User: My target is pyridoxamine 5'-phosphate oxidase from Nitrososphaerota: MHKVRFLKKQKILHLATIDSKGMPHLVPVWYKYIGKKFYIGTNTKTSKAKNIAKNNKICFCVDAGVWSPIDGMMGTGRAKLIRDNYKVKKIAGQILLRYFKTLKGKSAKQLLDQTNCVIEITPLKVTSWHY

My starting design is a 94-residue minibinder: MEELKRQAEEAFERGDYAGLAATLVRLVEEYPDDLTPVLEVLDEHDERLEARAGGDPRAAAALPVVRKYSGRVALRAAFLGFGDADYAEQERNR

Predicted complex (target, then binder):
Amino acid sequence: MHKVRFLKKQKILHLATIDSKGMPHLVPVWYKYIGKKFYIGTNTKTSKAKNIAKNNKICFCVDAGVWSPIDGMMGTGRAKLIRDNYKVKKIAGQILLRYFKTLKGKSAKQLLDQTNCVIEITPLKVTSWHY
Amino acid sequence: MEELKRQAEEAFERGDYAGLAATLVRLVEEYPDDLTPVLEVLDEHDERLEARAGGDPRAAAALPVVRKYSGRVALRAAFLGFGDADYAEQERNR
Repeated sequence: MHKVRFLKKQKILHLATIDSKGMPHLVPVWYKYIGKKFYIGTNTKTSKAKNIAKNNKICFCVDAGVWSPIDGMMGTGRAKLIRDNYKVKKIAGQILLRYFKTLKGKSAKQLLDQTNCVIEITPLKVTSWHY
Repeated sequence: MEELKRQAEEAFERGDYAGLAATLVRLVEEYPDDLTPVLEVLDEHDERLEARAGGDPRAAAALPVVRKYSGRVALRAAFLGFGDADYAEQERNR
């Protein structure tokens, strides 16, 4: 399996963060894989952003479901929150263009407007499969 | 989905704005997992309806229907990818 090609093809990353009680919080997110890191646009008021602000340990999973080829990747990592408005809007726009053809529409503009932070994930231990 | 998109285009072209809104509602209901393609179609017709709403009350009447459904799809997109607590805060404040 070509790991970079797989990550650029898939659309959903499952992100686990740790809440203040030590409980996992698991959400599907839109992402972009660039320079061996994952980037996720979000808002500082979300549970995932609040969790990462207090505990930067995360794990992730990206998979292609149950039909052959059965491909996937999972791992642990460290998260950082990027809050610089210029960087956030630039990166969030690049992420959104994986899901929208253009950012000119009302819905894409609203999602970009609501995005005030980016989660940058540095993977640490990665396991992949290809069946 | 291409058939419903074509029906929506035809309804808009003939000024059948109630039929357009009904067709867009069907698009949302029949393609619940195709969030961003559906949103793009809804956004296109929102813009077109708004341009006519000042001069045609039938276009003005269709806008709230379209916006109710585009709001629902946008909320689901945010839960899946962006700003999930943002929507919780907005809903609590409505």

How does it sit?

Model: Every structure and binding outcome here is a prediction from modeled complexes, with nothing measured. On binder helix 3, T36, L39 and E40 surround target F100, while D43 and D46 face target K106. On helix 4, A77, L80 and F82 meet target W30, P28 and L111, respectively. Each candidate is compared with the baseline, the best design so far.

User: How's binding affected by E40->A?

Model: Negatively, as predicted. E40 rests against target F100 and K101 and hydrogen-bonds to the K101 backbone. With alanine, the binder has no reliable placement, possibly because a methyl group covers too little of this loop.

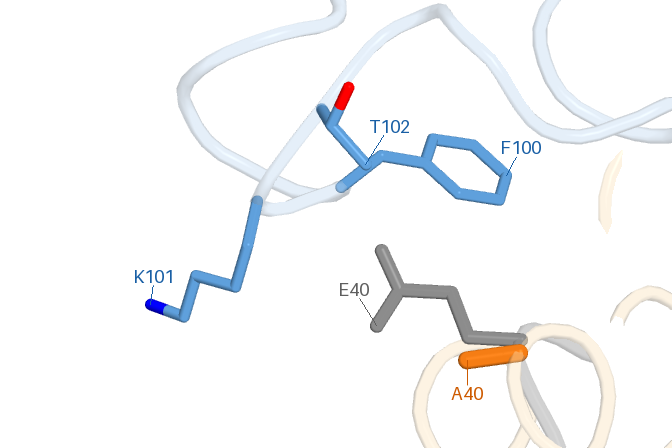
E40->A beside target F100, K101 and T102, with the old side chain gray, the new one orange and target residues blue. Each close-up shows one of several predicted models, with close polar atoms joined by dashes; a bond that most other predictions lack is treated as absent in the text.

User: Quick sanity check on D46->T: gain, loss, or wash?

Model: A predicted wash. Threonine gives up the salt bridge to target K106, suggesting that this pairing is dispensable, though contacts also shift elsewhere.

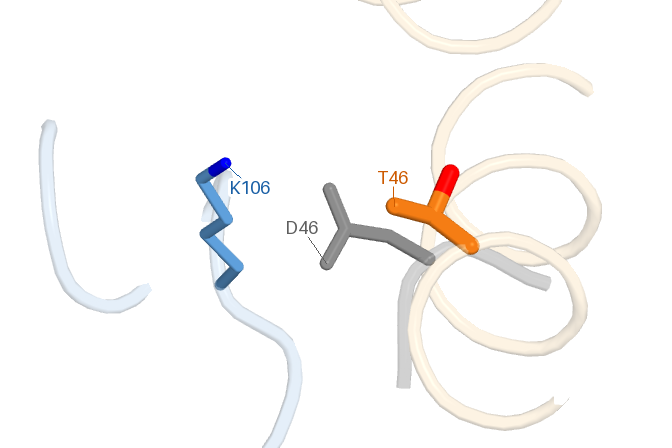
D46->T beside target K106.

User: Briefly: R67->A plus A77->L, and binding?

Model: They greatly impair predicted binding. On helix 4, R67 sits near the like-charged target K106, and A77 lies against target W30. The candidate has no dependable pose. Leucine may crowd the tryptophan, but neither change is tested alone.

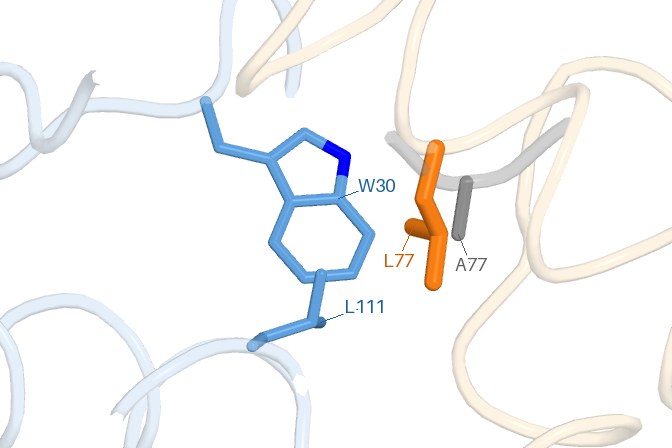
A77->L beside target W30 and L111.

User: Hypothetically, would L39->F with A77->G make binding worse or better?

Model: Far worse, computationally, with no convincing placement. In the baseline, L39 touches target F100 and S107. Phenylalanine might be too bulky there, while glycine removes the methyl facing target W30 and may loosen helix 4. Either could be responsible.

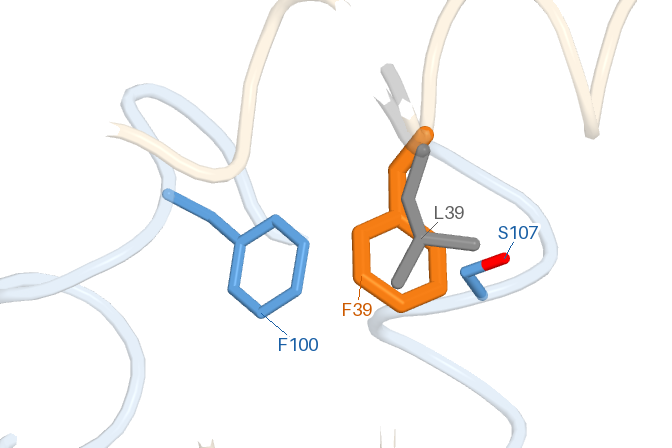
L39->F beside target F100 and S107.

User: How's binding affected by D86->N?

Model: It isn't, really, in the prediction. Neither residue at this helix 5 position keeps contact with the target, which may be why removing the charge matters little.

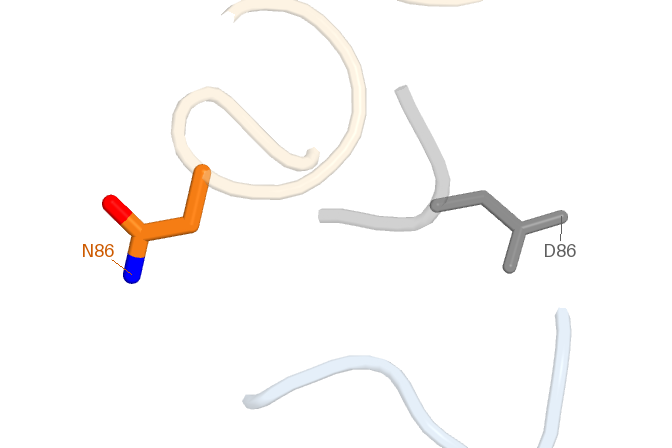
D86->N, with the old binder overlaid on the new pose and no target residue nearby.

User: Quick check on G81->Y: gain, loss, or wash?

Model: A large predicted gain. On helix 4, glycine only grazes target V29, W30 and G41. Tyrosine nestles against target W30, G41, L96 and L111 and hydrogen-bonds to T115. Its ring probably fills a largely hydrophobic hollow while its hydroxyl finds a polar partner. Y81 joins the baseline.

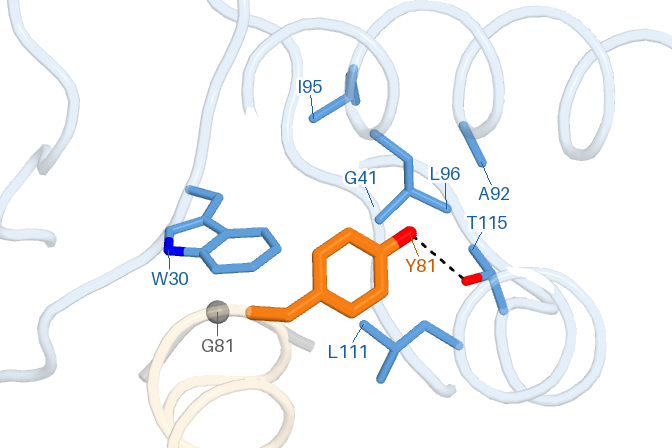
G81->Y among target W30, G41, L96, L111 and T115.

User: Briefly: D46->E and binding?

Model: No real effect is predicted. The longer acid keeps the salt bridge to target K106, so it apparently does the same job. D46 stays.

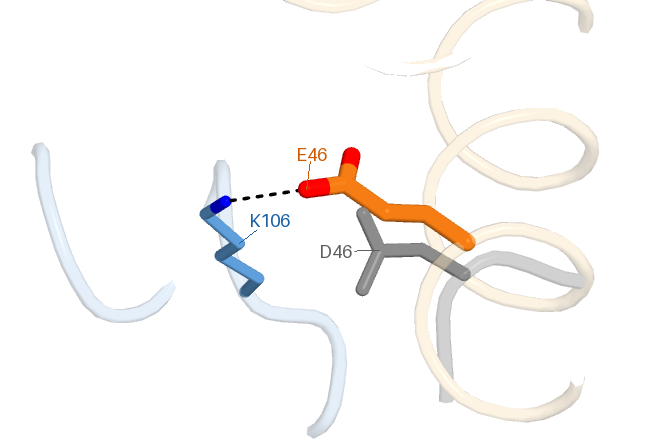
D46->E beside target K106.

User: Would D43->E make this binder worse or better?

Model: Neither, as modeled. D43 hydrogen-bonds to the backbone and side chain of target S107. Glutamate keeps those bonds and adds one to the target K106 backbone, but binder D46 loses its salt bridge. Either acid seems to fit, and D43 stays.

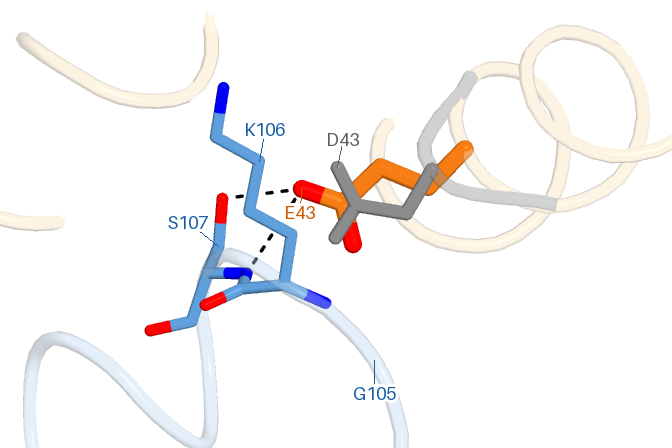
D43->E beside target G105, K106 and S107.

User: How's binding affected by D43->Q?

Model: Very negatively, by prediction. Glutamine loses the hydrogen bonds and only skims target G105, K106 and S107, while binder E40 and D46 also lose contacts. Since glutamate is similar in size and tolerated, charge probably matters: a carboxylate suits the exposed backbone NH groups where this target helix begins.

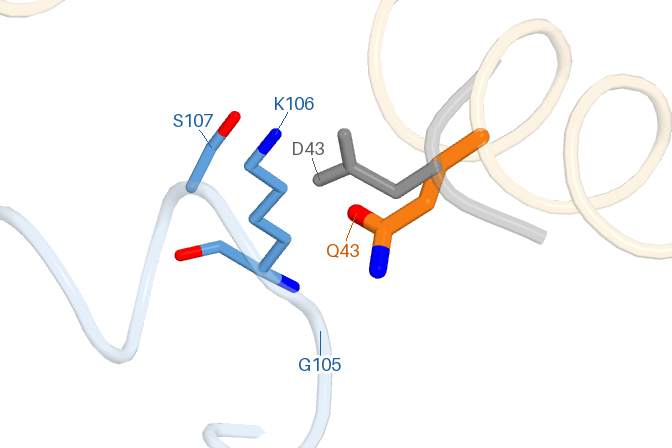
D43->Q beside target G105, K106 and S107.

User: Sanity check on F79->L: gain, loss, or wash?

Model: A computed wash. On helix 4, F79 leans on target P28, which leucine hardly reaches. That contact seems to contribute little. F79 stays.

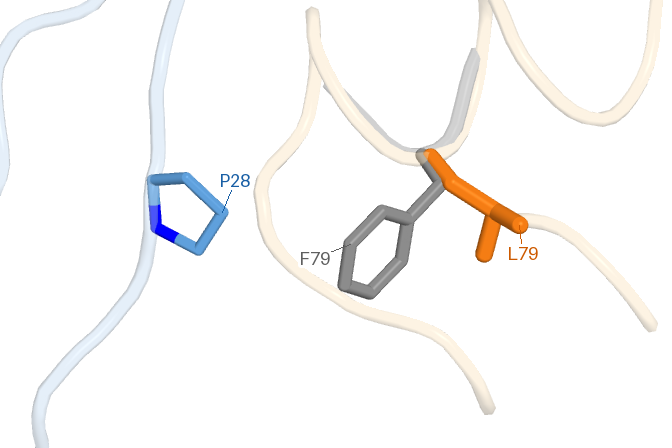
F79->L beside target P28.

User: Briefly: D43->S plus D46->E, and binding?

Model: They sharply impair modeled binding. Serine hydrogen-bonds to target S107 but loses the bond to its backbone and the packing against K106 and S107. Binder E46 keeps the salt bridge. Because D46->E alone is neutral, D43->S is the likely cause, again suggesting a need for an acid.

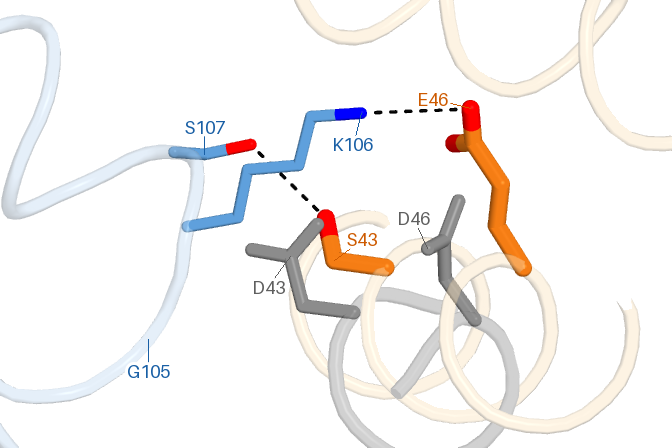
D43->S and D46->E beside target G105, K106 and S107.

User: Hypothetically, would A74->L with Y87->F make binding worse or better?

Model: Better, as predicted. On helix 4, A74 just brushes target S107, whereas leucine presses against S107 and L111. On helix 5, F87 keeps tyrosine's packing with target N43, K45 and T46 but loses the hydrogen bond to N43. Binder F82 also sheds some packing. Extra hydrophobic burial may outweigh those losses, though neither change can be credited alone. Both join the baseline.

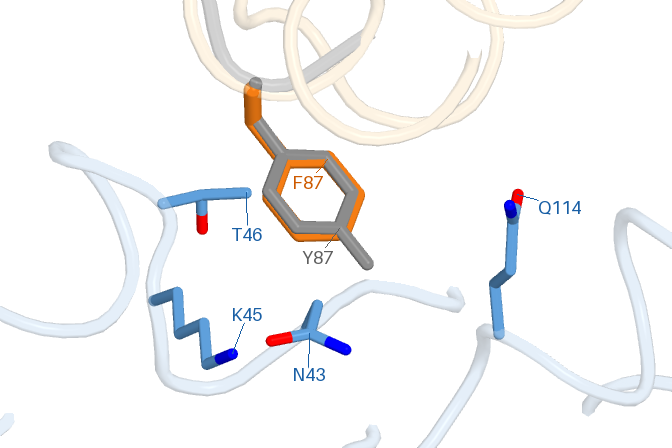
Y87->F beside target N43, K45, T46 and Q114.

User: How's binding affected by E91->F?

Model: Positively, in the prediction. On helix 5, glutamate lies against target Q114, while phenylalanine also reaches Q110 and L111. The ring plausibly covers the leucine and the glutamines' carbon stems better than a charged group can. F91 joins the baseline.

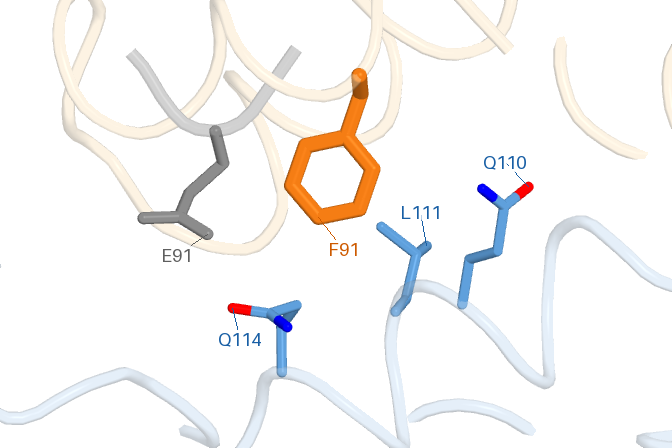
E91->F beside target Q110, L111 and Q114, with the old binder overlaid on the new pose.

User: Quick check on H45->M: gain, loss, or wash?

Model: A wash is expected. This position is on helix 3, but neither side chain consistently engages the target. H45 stays.

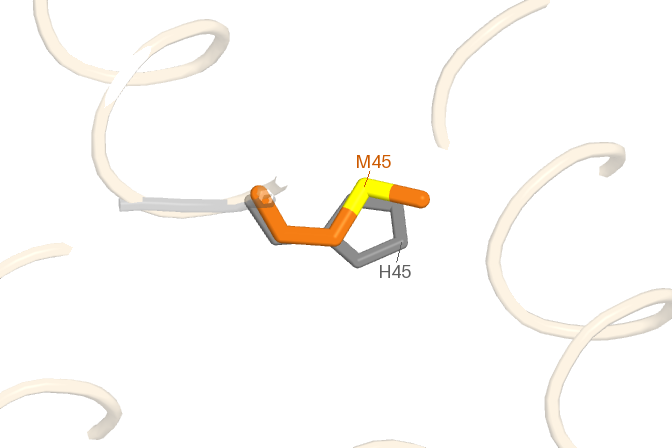
H45->M, with no target residue close enough to draw.

User: Briefly: Q90->A and binding?

Model: Essentially no computed effect. Alanine gives up this helix 5 position's contact with target Q114. Binder F87 and F91 also meet that residue in the baseline, perhaps making Q90 redundant. The baseline is unchanged.

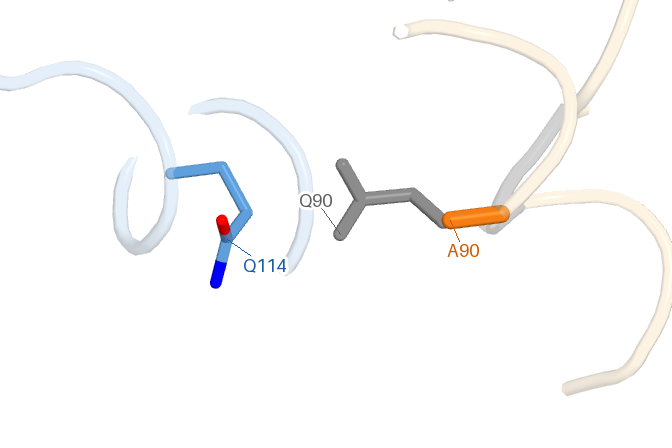
Q90->A beside target Q114.

User: Would G83->F with F87->Y make binding worse or better?

Model: Far worse, by prediction, with no trustworthy pose. Loop residue G83 lightly touches target V27, P28, V29 and K48, while F87 covers target N43, K45, T46 and Q114. Earlier baselines accommodate Y87, so I suspect that F83 clashes or distorts the loop, although it is not tested alone.

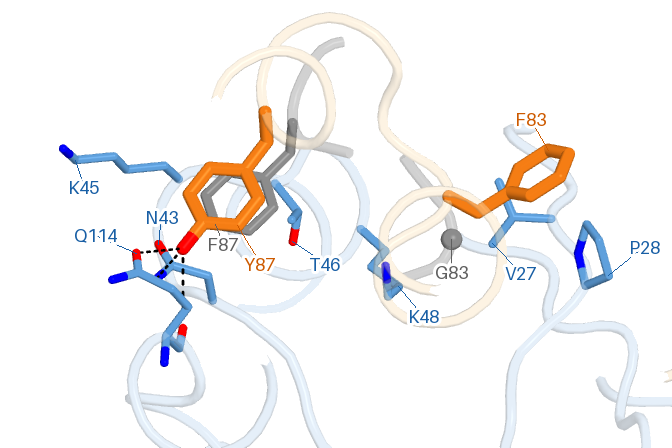
G83->F and F87->Y among target V27, P28, N43, K45, T46, K48 and Q114.

User: How's binding affected by E40->L?

Model: Hardly at all, as modeled. In this baseline, E40 hydrogen-bonds to the backbone of target K101 and T102. Leucine loses those bonds but lies against target F100 and T102. Given alanine's poorer result, bulk may matter more than charge here, although the two baselines differ. E40 stays.

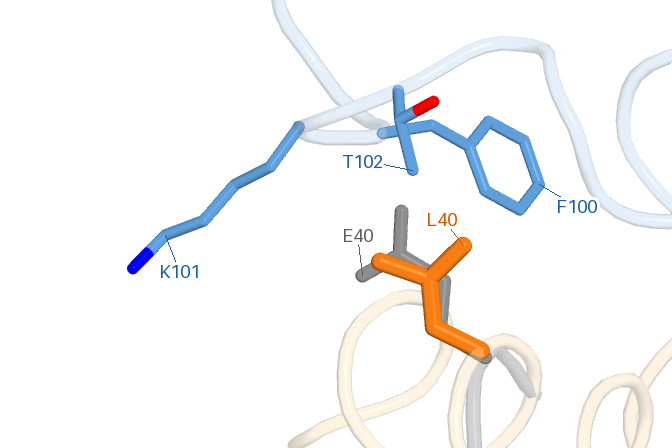
E40->L beside target F100, K101 and T102.

User: Which design is best overall?

Model: The one carrying A74->L, G81->Y, Y87->F and E91->F. It has a confidently modeled interface and far better predicted binding than the start: MEELKRQAEEAFERGDYAGLAATLVRLVEEYPDDLTPVLEVLDEHDERLEARAGGDPRAAAALPVVRKYSGRVLLRAAFLYFGDADFAEQFRNR

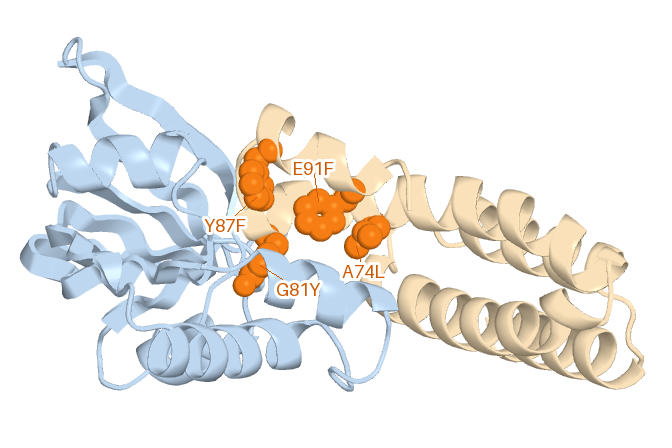
The final complex, with the target pale blue, the binder pale orange and the changed side chains as orange spheres.

User: What does this target want from a binder?

Model: The predictions favor hydrophobic coverage around target W30, L96 and L111. The clearest support is for binder Y81, a ring with a hydrogen-bonding tip, followed by aromatic F91 and the nonpolar pair L74 and F87. They also favor an acid at binder position 43, facing the target S107 backbone, and more bulk than alanine at position 40, beside target F100. The changes tried at binder positions 45, 46, 79, 86 and 90 matter little.

They argue against glutamine or serine at binder position 43. Keeping L39, R67 and the small A77 and G83 also looks prudent, though that evidence comes only from paired changes.